Changing an antibody Fv against an Apple domain-containing protein

The target is an Apple domain-containing protein from Araneoidea, possibly a single domain of it: MEECLAYNYKQENGTCQLMPTADLSKAEPDEEFQIIRKKITCIDQPCMHGGTCHDEPTSVNDFRGYKCTCPCGRCGPNCNKLHFGQVENACIYLFNAGYQKVKSQQECMSFCWDTQGCRSADYINSQGACWLNSVTGDEEPLTMDCDKWYPGVAYLFFNCTCDA

The starting antibody Fv is: VH: EVQLQQSGGELAKPGASVKMSCKSSGYTFTNYTMHWAKQAAGAGLEWIGYIIPRFNSDAYNAAFKGKATLAADKSSSTAYMAAAALTSEDSAVYYCARQDWITLAYWGQGTTLTVSS VL: DVLMTQAPLTLPVSLGDQASISCRSSQALLPPYEEAPFEWYLQKPGQSPALLIYKISERFSGVPDRFSGSGSGTDFTLKISRVEAEDLGVYYCFQDAATDITFGGGTKLEIK

Backbone model:
């Protein structure tokens, strides 16, 4: 049973039925079958983007037998969600770590995440331009009126704290 | 040894559709934006749009919205441009060009489209 | 929408002449992070376009130093100090200041 997250087991004749989902909220009682849910653990490497996995075997009502501690800029149960903020009309000059055409802030920060040495980015909406920075606003002061030259510019930075 | 190899010339009837390709080699396809341009006989270059293979995102010159459709196939490192509802004004050489940093440093050889009258 | 207007449309020269080609944008082209999104391309007869100048004035690799670019704001110029036969073709200016990327109409450099 590859890729099986849950299955029905009939003890009487050893029949096993693959369930298409591990979501037990839609399960109905059946006296002939037991629902056996396969729990995901850290052996399965469920934490993405360099997240640190911690086994949690006592978790009830969840197919996750683990919890991820996500790096700066990632959130969600498996660290698969980009988490970033912006400062409108701000930018960082002269710390160029890359450039790409993008169609959203999300794409710009995904490019930053995938680019070694990228610490933050400037997104220019009017140009569809993502300029990567090798520094952050903590290291170099932001220029706060960049929209004079670059209408629609925003400084983008990774959030290190995932709020509930 | 960056190469952009475009598909062969096309002959089409008015009202038909065409799909042309730009196959990349010598670099990582998903790391660069691919642009498309049109050059009608005796005319200048006209920017059509670009495709961002990393995100499968596209942008178009307003004049080509509804005319051109851009796509990328990561598994074959190939960019595509399709054009629909062809007229004689669509007869042109079509180029793909890879963006390198902020410039269009690498160009394909062009695909000639001829739309018969 | 940024419109790029080149002048002249045709520039007849003798070999060894100086040549000057202008390009005017309908909007000021402000450089993001000192990397101006303005280039010059040369299309030689029967060939694909090739990058000549980027960032207004920077020569691309392998481009001879007889080519120079200058300009700011809305007005840009390409100069060739001594025209050689290999310089003949159509020159295009190009801008990438918005998602509406634009080529100029072209300037044909030809023998008079």
């Amino acid at each position: 049973m590859e890729e099986c997250l849950a299955y029905n087991y009939k003890q009487e004749n050893g029949t096993c039925q693959l369930m298409p989902t591990a979501d037990l909220s839609k399960a109905e009682p059946d006296e002939e079958f037991q629902i056996i849910r396969k729990k995901i653990t850290c052996i399965d490497q469920p934490c993405m983007h360099g997240g640190t996995c911690h086994d949690e075997p006592t978790s009830v009502n969840d197919f996750r037998g683990y919890k991820c501690t996500c790096p700066c800029g990632r959130c969600g149960p498996n660290c698969n969600k980009l988490h970033f903020g912006q400062v409108e009309n701000a930018c960082i000059y002269l710390f160029n770590a890359g450039y790409q055409k993008v169609k959203s802030q999300q794409e710009c920060m995904s490019f930053c995440w995938d680019t070694q040495g990228c610490r933050s980015a400037d997104y220019i909406n009017s140009q569809g331009a993502c300029w990567l920075n090798s520094v952050t606003g903590d290291e170099e002061p932001l220029t706060m009126d960049c929209d004079k030259w670059y209408p629609g510019v925003a400084y983008l930075f990774f959030n290190c704290t995932c709020d509930a | 040894e960056v190469q952009l190899q475009q598909s062969g010339g096309e002959l089409a009837k008015p009202g038909a559709s065409v799909k042309m390709s730009c196959k990349s080699s010598g670099y990582t396809f998903t790391n660069y934006t691919m642009h498309w341009a049109k050059q009608a006989a005796g005319a200048g270059l006209e920017w059509i749009g670009y495709i961002i293979p990393r995100f499968n995102s596209d942008a178009y010159n307003a004049a080509f919205k509804g005319k051109a459709t851009l796509a990328a196939d990561k598994s074959s490192s190939t960019a595509y441009m399709a054009a629909a509802a062809l007229t004689s004004e669509d007869s042109a050489v079509y180029y793909c060009a890879r963006q390198d940093w902020i410039t269009l440093a690498y160009w394909g050889q062009g695909t000639t489209l001829t739309v018969s009258s | 929408d940024v419109l790029m207007t080149q002048a002249p449309l045709t520039l007849p020269v003798s070999l060894g002449d100086q040549a000057s080609i202008s390009c005017r944008s309908s909007q000021a082209l402000l450089p993001p992070y000192e990397e101006a999104p303005f280039e010059w391309y040369l299309q030689k007869p029967g060939q694909s376009p090739a990058l000549l100048i980027y960032k207004i004035s920077e020569r691309f690799s392998g481009v001879p130093d007889r080519f120079s670019g200058s300009g700011s704001g809305t007005d840009f110029t390409l100069k060739i100090s001594r025209v050689e036969a290999e310089d003949l073709g159509v020159y295009y200016c190009f801008q990438d200041a918005a998602t509406d990327i634009t080529f100029g109409g072209g300037t044909k450099l030809e023998i008079k």

All structures and binding outcomes here are computed predictions, not measurements.

The first candidate is H:Ser57Ala/L:Tyr33Leu (H: and L: mark the binder's heavy and light chains, target residues have no prefix, and each chain is numbered sequentially). H:Ser57 touches Lys103 and hydrogen-bonds to Glu107, while L:Tyr33 lies against Cys91, Tyr93 and Trp131 and hydrogen-bonds to Asp122. Predicted recognition of the target is poorer, so the starting design remains the incumbent, the best so far and the base for the next candidate. No reliable pose emerges, though neither new side chain could make the old hydrogen bonds.

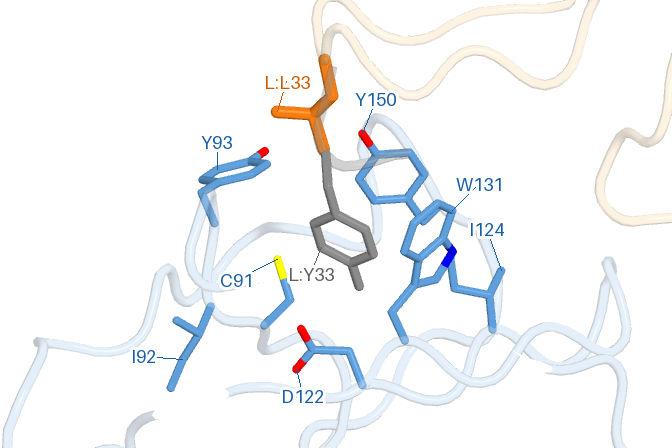
L:Tyr33Leu is overlaid on the earlier pose near Tyr93, Asp122 and Trp131, with the old side chain gray, the new one orange and target residues blue. Dashes in these pictures mark polar contacts in a single prediction; the discussion ignores those that don't recur across predictions.

L:Tyr33Arg/L:Ala97Ile changes the same tyrosine and an alanine whose backbone bonds to Gln127. This variant is expected to bind about as strongly, and the incumbent stays. L:Arg33 keeps only the Tyr93 contact and L:Ile97 retains the backbone bond, suggesting that the bond to Asp122 is dispensable.

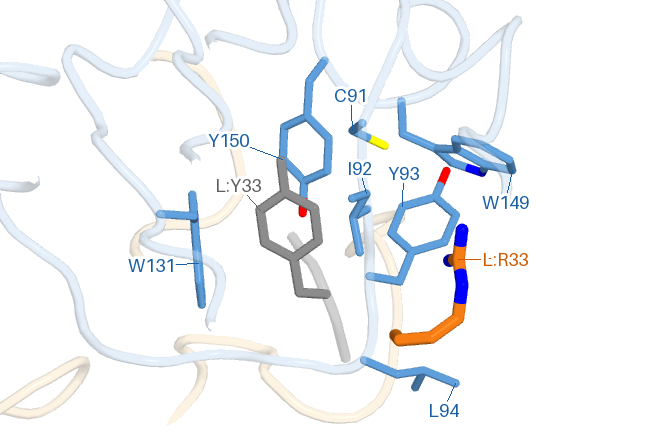
L:Tyr33Arg is shown with Cys91, Tyr93 and Trp131.

L:Pro31Tyr/L:Asp96Val replaces a proline that grazes Tyr150 and an aspartate that forms a salt bridge with Lys101. Predicted affinity falls sharply. The binder's placement is uncertain, but depriving Lys101 of its charge partner is a plausible cause.

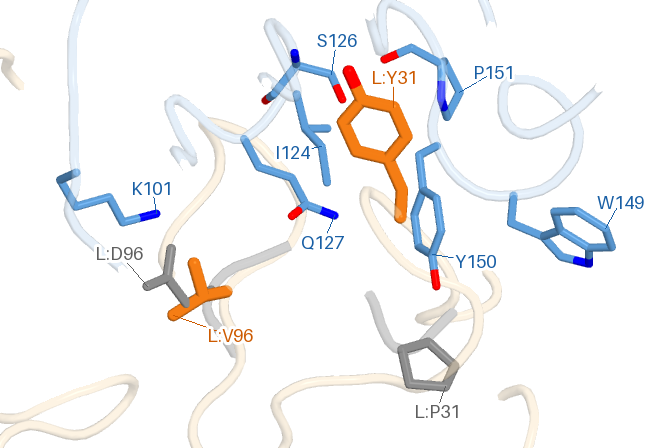
L:Pro31Tyr/L:Asp96Val is overlaid on the earlier pose near Lys101 and Tyr150.

H:Ile52Lys/L:Tyr33Leu alters an isoleucine resting on Lys101 and Val102, plus the tyrosine beside Tyr93. Modeling suggests much looser binding and yields no dependable pose. A positive charge so near Lys101 may be unwelcome, although the leucine could also contribute.

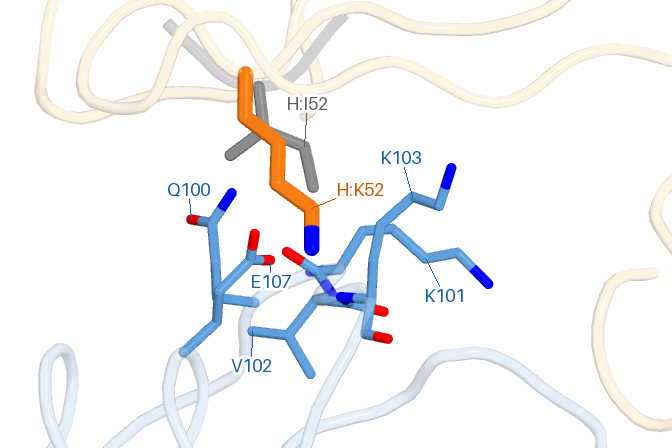
H:Ile52Lys is overlaid on the earlier pose near Lys101 and Val102.

L:Leu30Asp/L:Glu34Gly changes a leucine that brushes Trp149 and a glutamate lying against Leu94. With these in place, the binder is predicted to bind better and becomes the incumbent. L:Asp30 makes no lasting contact, and L:Gly34 only skims Tyr93 and Tyr150. The gains come elsewhere: L:Tyr33 reaches Trp149, H:Ile52 meets Gln100 and H:Arg54 meets Phe111. Glycine is small and flexible and may let the loop settle, but either change could be responsible.

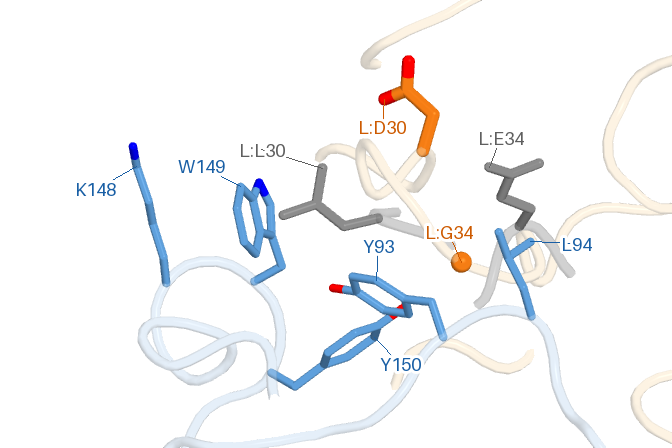
L:Leu30Asp/L:Glu34Gly is shown with Leu94, Trp149 and Tyr150.

H:Arg54Lys/L:Thr99Lys swaps an arginine that touches Phe111 and pairs with Asp114, and a threonine just within reach of Ser126. Predicted recognition improves, and both changes are carried forward. H:Lys54 keeps the salt bridge and Phe111 and adds Ser110, while L:Lys99 lies along Ser126 and Gln127. H:Ile52 and H:Phe55 also gain Phe111, though some packing on Tyr99 and Gln100 is lost. A closer fit to the Phe111 helix and the longer reach of L:Lys99 may both help.

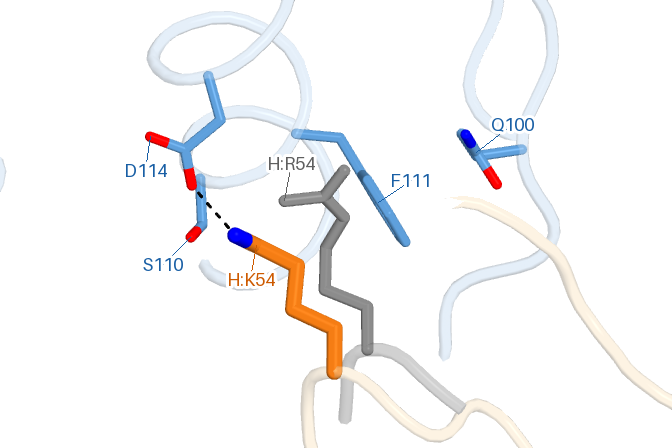
H:Arg54Lys is shown with Ser110, Phe111 and Asp114.

H:Ile52Gln/L:Lys99Tyr changes the isoleucine now touching Lys101, Val102 and Phe111, and the lysine along Ser126 and Gln127. This variant is expected to bind less strongly. L:Tyr99 keeps both neighbors, but H:Gln52 holds only Phe111, so a polar amide may suit this spot less well than a hydrocarbon. The light chain also loses contacts with Trp131 and Tyr150.

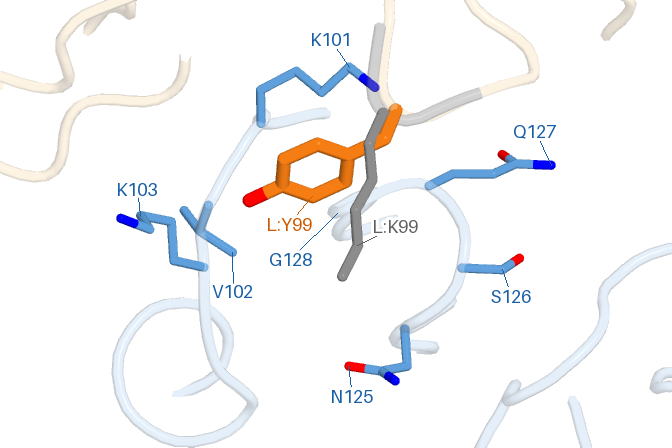
L:Lys99Tyr is shown with Ser126 and Gln127.

H:Tyr50Gln/L:Gly34Leu replaces a ring leaning on Lys101 and the glycine near Tyr93 and Tyr150. Computed affinity drops far below the incumbent's. Yet H:Gln50 still touches Lys101 and bonds to its backbone, and L:Leu34 reaches Ile124, Trp131 and Tyr150. H:Thr33 and H:Ile52 both lose Lys101, hinting that the new contacts come at the expense of the overall fit.

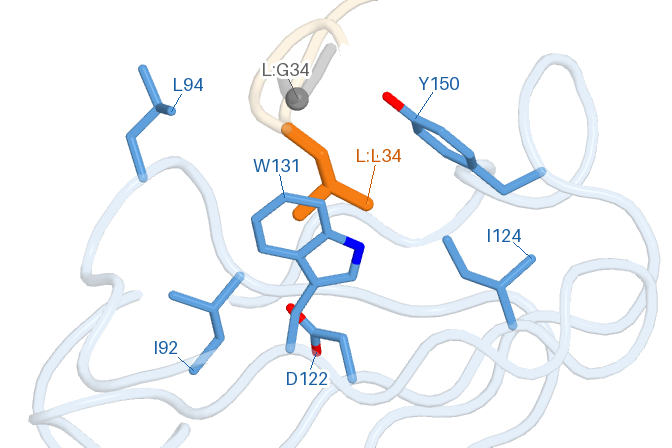
L:Gly34Leu is shown with Ile124, Trp131 and Tyr150.

H:Phe55Met/H:Ser57Gly changes a ring lying across Glu107, Ser110 and Phe111, and the serine bonded to Glu107. Modeling points to much looser binding, with no trustworthy pose. Losing both a flat ring and a hydroxyl may undermine the hold on this helix.

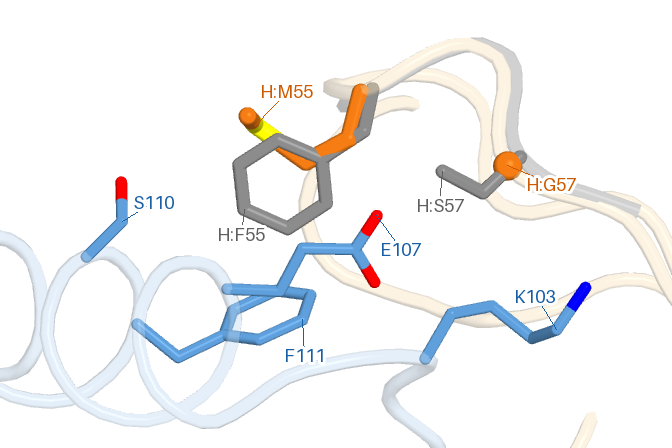
H:Phe55Met/H:Ser57Gly is overlaid on the earlier pose near Glu107, Ser110 and Phe111.

H:Ile52Met/H:Phe55Arg alters two hydrophobic residues that share Phe111. With this pair, the binder is predicted to fare far worse. Its position is unresolved, but two flexible chains, one charged, may be poor substitutes for compact nonpolar shapes.

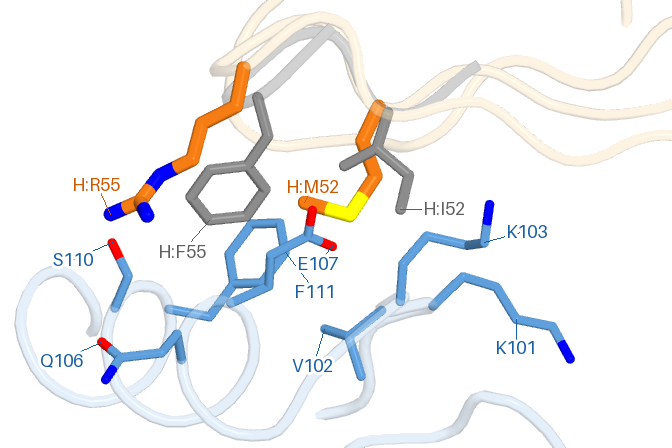
H:Ile52Met/H:Phe55Arg is overlaid on the earlier pose near Val102, Glu107 and Phe111.

H:Phe55Gln/L:Asp96Trp changes the ring on the helix and the aspartate that pairs with Lys101 and, in the incumbent, hydrogen-bonds to Tyr99. Predicted recognition is far poorer. No clear pose is available, and the loss of either the ring or the salt bridge could be to blame.

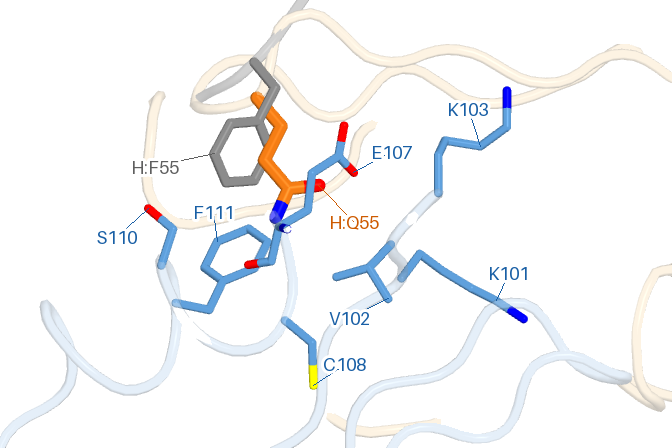
H:Phe55Gln is overlaid on the earlier pose near Glu107, Ser110 and Phe111.

H:Phe55Trp/H:Ser57Ile enlarges both residues that contact Glu107. The variant is expected to bind much less strongly and cannot be placed reliably. Keeping an aromatic ring is apparently not enough here, perhaps because of the extra bulk or the missing hydroxyl.

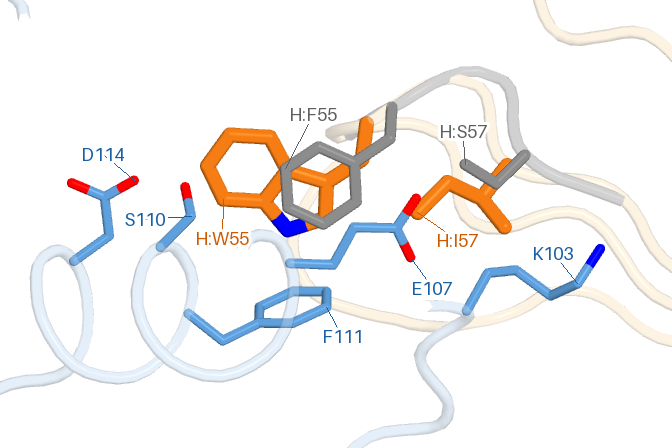
H:Phe55Trp/H:Ser57Ile is overlaid on the earlier pose near Lys103, Glu107 and Phe111.

L:Pro31Ile/L:Asp96Tyr replaces the proline, now against Trp149 and Tyr150, and the aspartate holding Tyr99 and Lys101. Computed affinity decreases steeply. The new contacts are unknown, though the result again fits a need for negative charge beside Lys101.

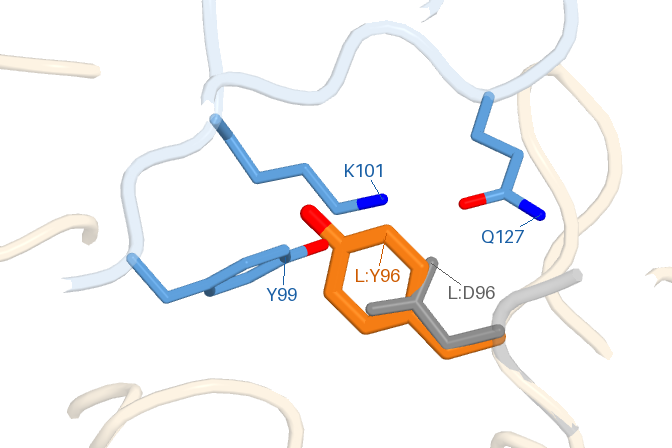
L:Asp96Tyr is overlaid on the earlier pose near Tyr99, Lys101 and Gln127.

H:Asn31Ser/L:Asp96Ser changes an asparagine whose backbone bonds to Gln100, along with the same partner of Lys101. The modeled complex suggests much weaker binding. L:Ser96 makes backbone hydrogen bonds to Tyr99 and Lys101, but H:Ser31 has no stable contact and H:Thr33 loses Lys101. Neutral hydrogen bonds may be unable to stand in for the salt bridge.

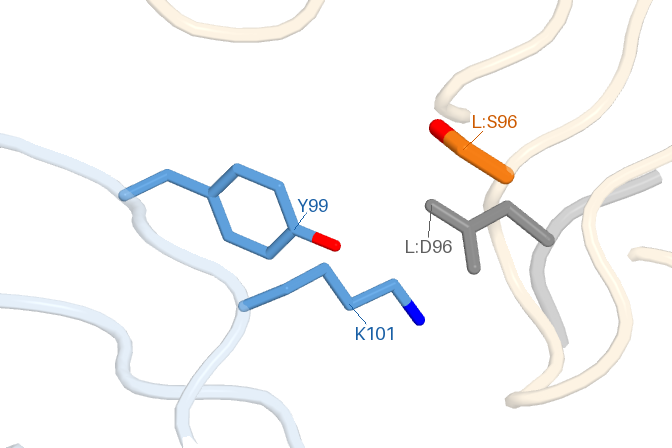
L:Asp96Ser is shown with Tyr99 and Lys101.

H:Thr33Gln/H:Ile52Val/H:Phe55His/L:Gly34Leu alters two residues touching Lys101, the ring on the helix and the glycine near Tyr150. With all four in place, predicted binding is far worse. Without a credible pose, contacts cannot explain which change matters.

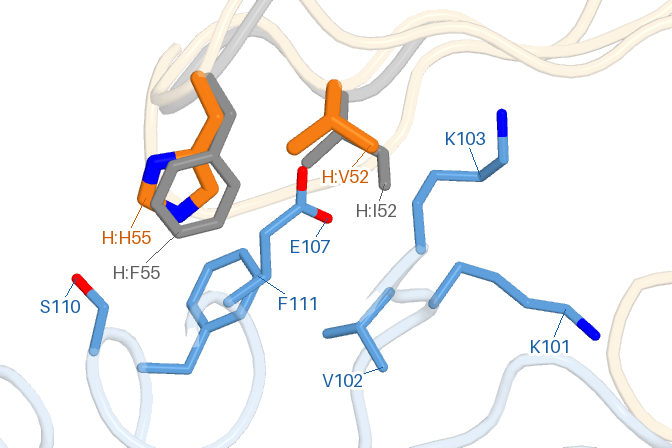
H:Ile52Val/H:Phe55His is overlaid on the earlier pose near Lys101, Val102 and Phe111.

H:Trp101Asn/L:Tyr33Phe/L:Pro37Leu/L:Ala97Trp spans three loops. H:Trp101 covers Asn96, Ala97, Gly98 and Trp131, and L:Tyr33 touches Tyr93 and Tyr150. L:Pro37 has no consistent contact, and L:Ala97 just grazes Gln127. Predicted recognition is better, making this the incumbent.

H:Asn101 now hydrogen-bonds to the backbone of Tyr99, a natural role for an amide beside a strand. L:Phe33 rests on Tyr93 and Trp149 and keeps its backbone bond to Tyr150. L:Leu37 reaches Trp131, L:Trp97 meets Tyr150, and L:Lys99 gains Asn125 and Gly128. New nonpolar contact with the target's aromatic rings likely helps, though no single change can take the credit.

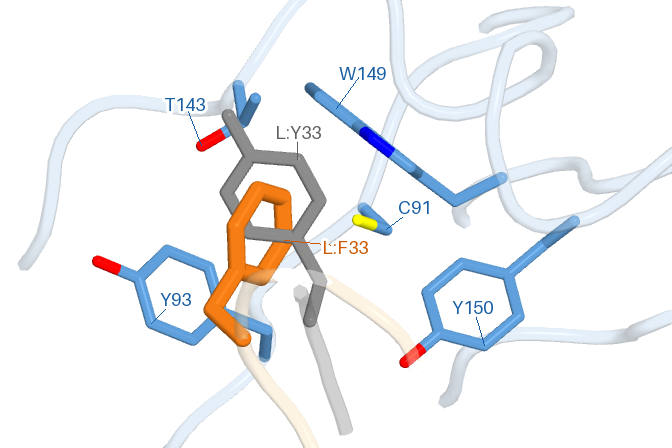
L:Tyr33Phe is shown with Tyr93, Trp149 and Tyr150.

H:Ile52His/H:Ile102Val changes the isoleucine on Lys101, Val102 and Phe111, and another on Tyr99 and Trp131. Predicted affinity falls far below the incumbent's. H:Val102 keeps both partners, whereas H:His52 merely brushes Gln100. H:Lys54 also loses Ser110 and Phe111, and H:Thr33 loses Lys101, so the polar histidine ring is the likelier cause.

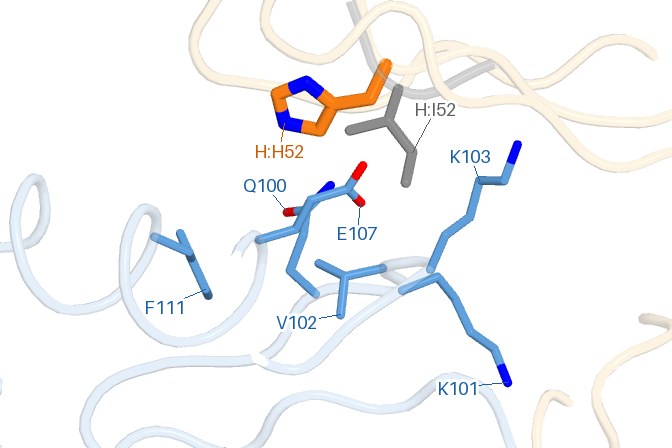
H:Ile52His is shown with Gln100, Lys101, Val102 and Phe111.

The best design overall carries H:Arg54Lys/H:Trp101Asn and L:Leu30Asp/L:Tyr33Phe/L:Glu34Gly/L:Pro37Leu/L:Ala97Trp/L:Thr99Lys. It is predicted to bind far better than the start, with a confidently modeled interface. Its sequence is: VH: EVQLQQSGGELAKPGASVKMSCKSSGYTFTNYTMHWAKQAAGAGLEWIGYIIPKFNSDAYNAAFKGKATLAADKSSSTAYMAAAALTSEDSAVYYCARQDNITLAYWGQGTTLTVSS VL: DVLMTQAPLTLPVSLGDQASISCRSSQALDPPFGEALFEWYLQKPGQSPALLIYKISERFSGVPDRFSGSGSGTDFTLKISRVEAEDLGVYYCFQDWAKDITFGGGTKLEIK

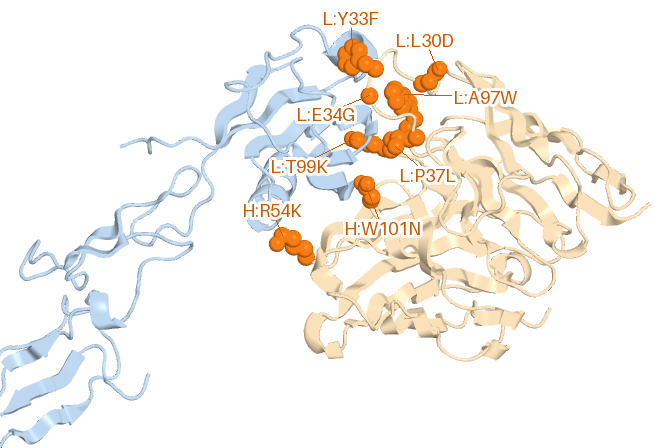
The final complex is shown with the target pale blue, the binder pale orange and side chains that differ from the start as orange spheres.

Because changes always come in groups, preferences at single positions are inferences. Around Lys101, the predictions favor a negative charge at L:Asp96, with packing from H:Thr33, H:Tyr50 and the branched, nonpolar H:Ile52. Along the helix, they favor the phenyl ring of H:Phe55 on Phe111, the small hydroxyl of H:Ser57 at Glu107 and the positive H:Lys54 opposite Asp114.

For Tyr93, Trp131, Trp149 and Tyr150, they favor hydrophobic partners at L:Phe33, L:Leu37, L:Trp97 and H:Ile102, with L:Gly34 left small. Polar side chains suit H:Asn101 beside the Tyr99 backbone and L:Lys99 beside Asn125. The predictions argue against removing the charge of L:Asp96, replacing H:Ile52, H:Phe55 or H:Ser57, and adding contacts elsewhere at the cost of the packing around Lys101.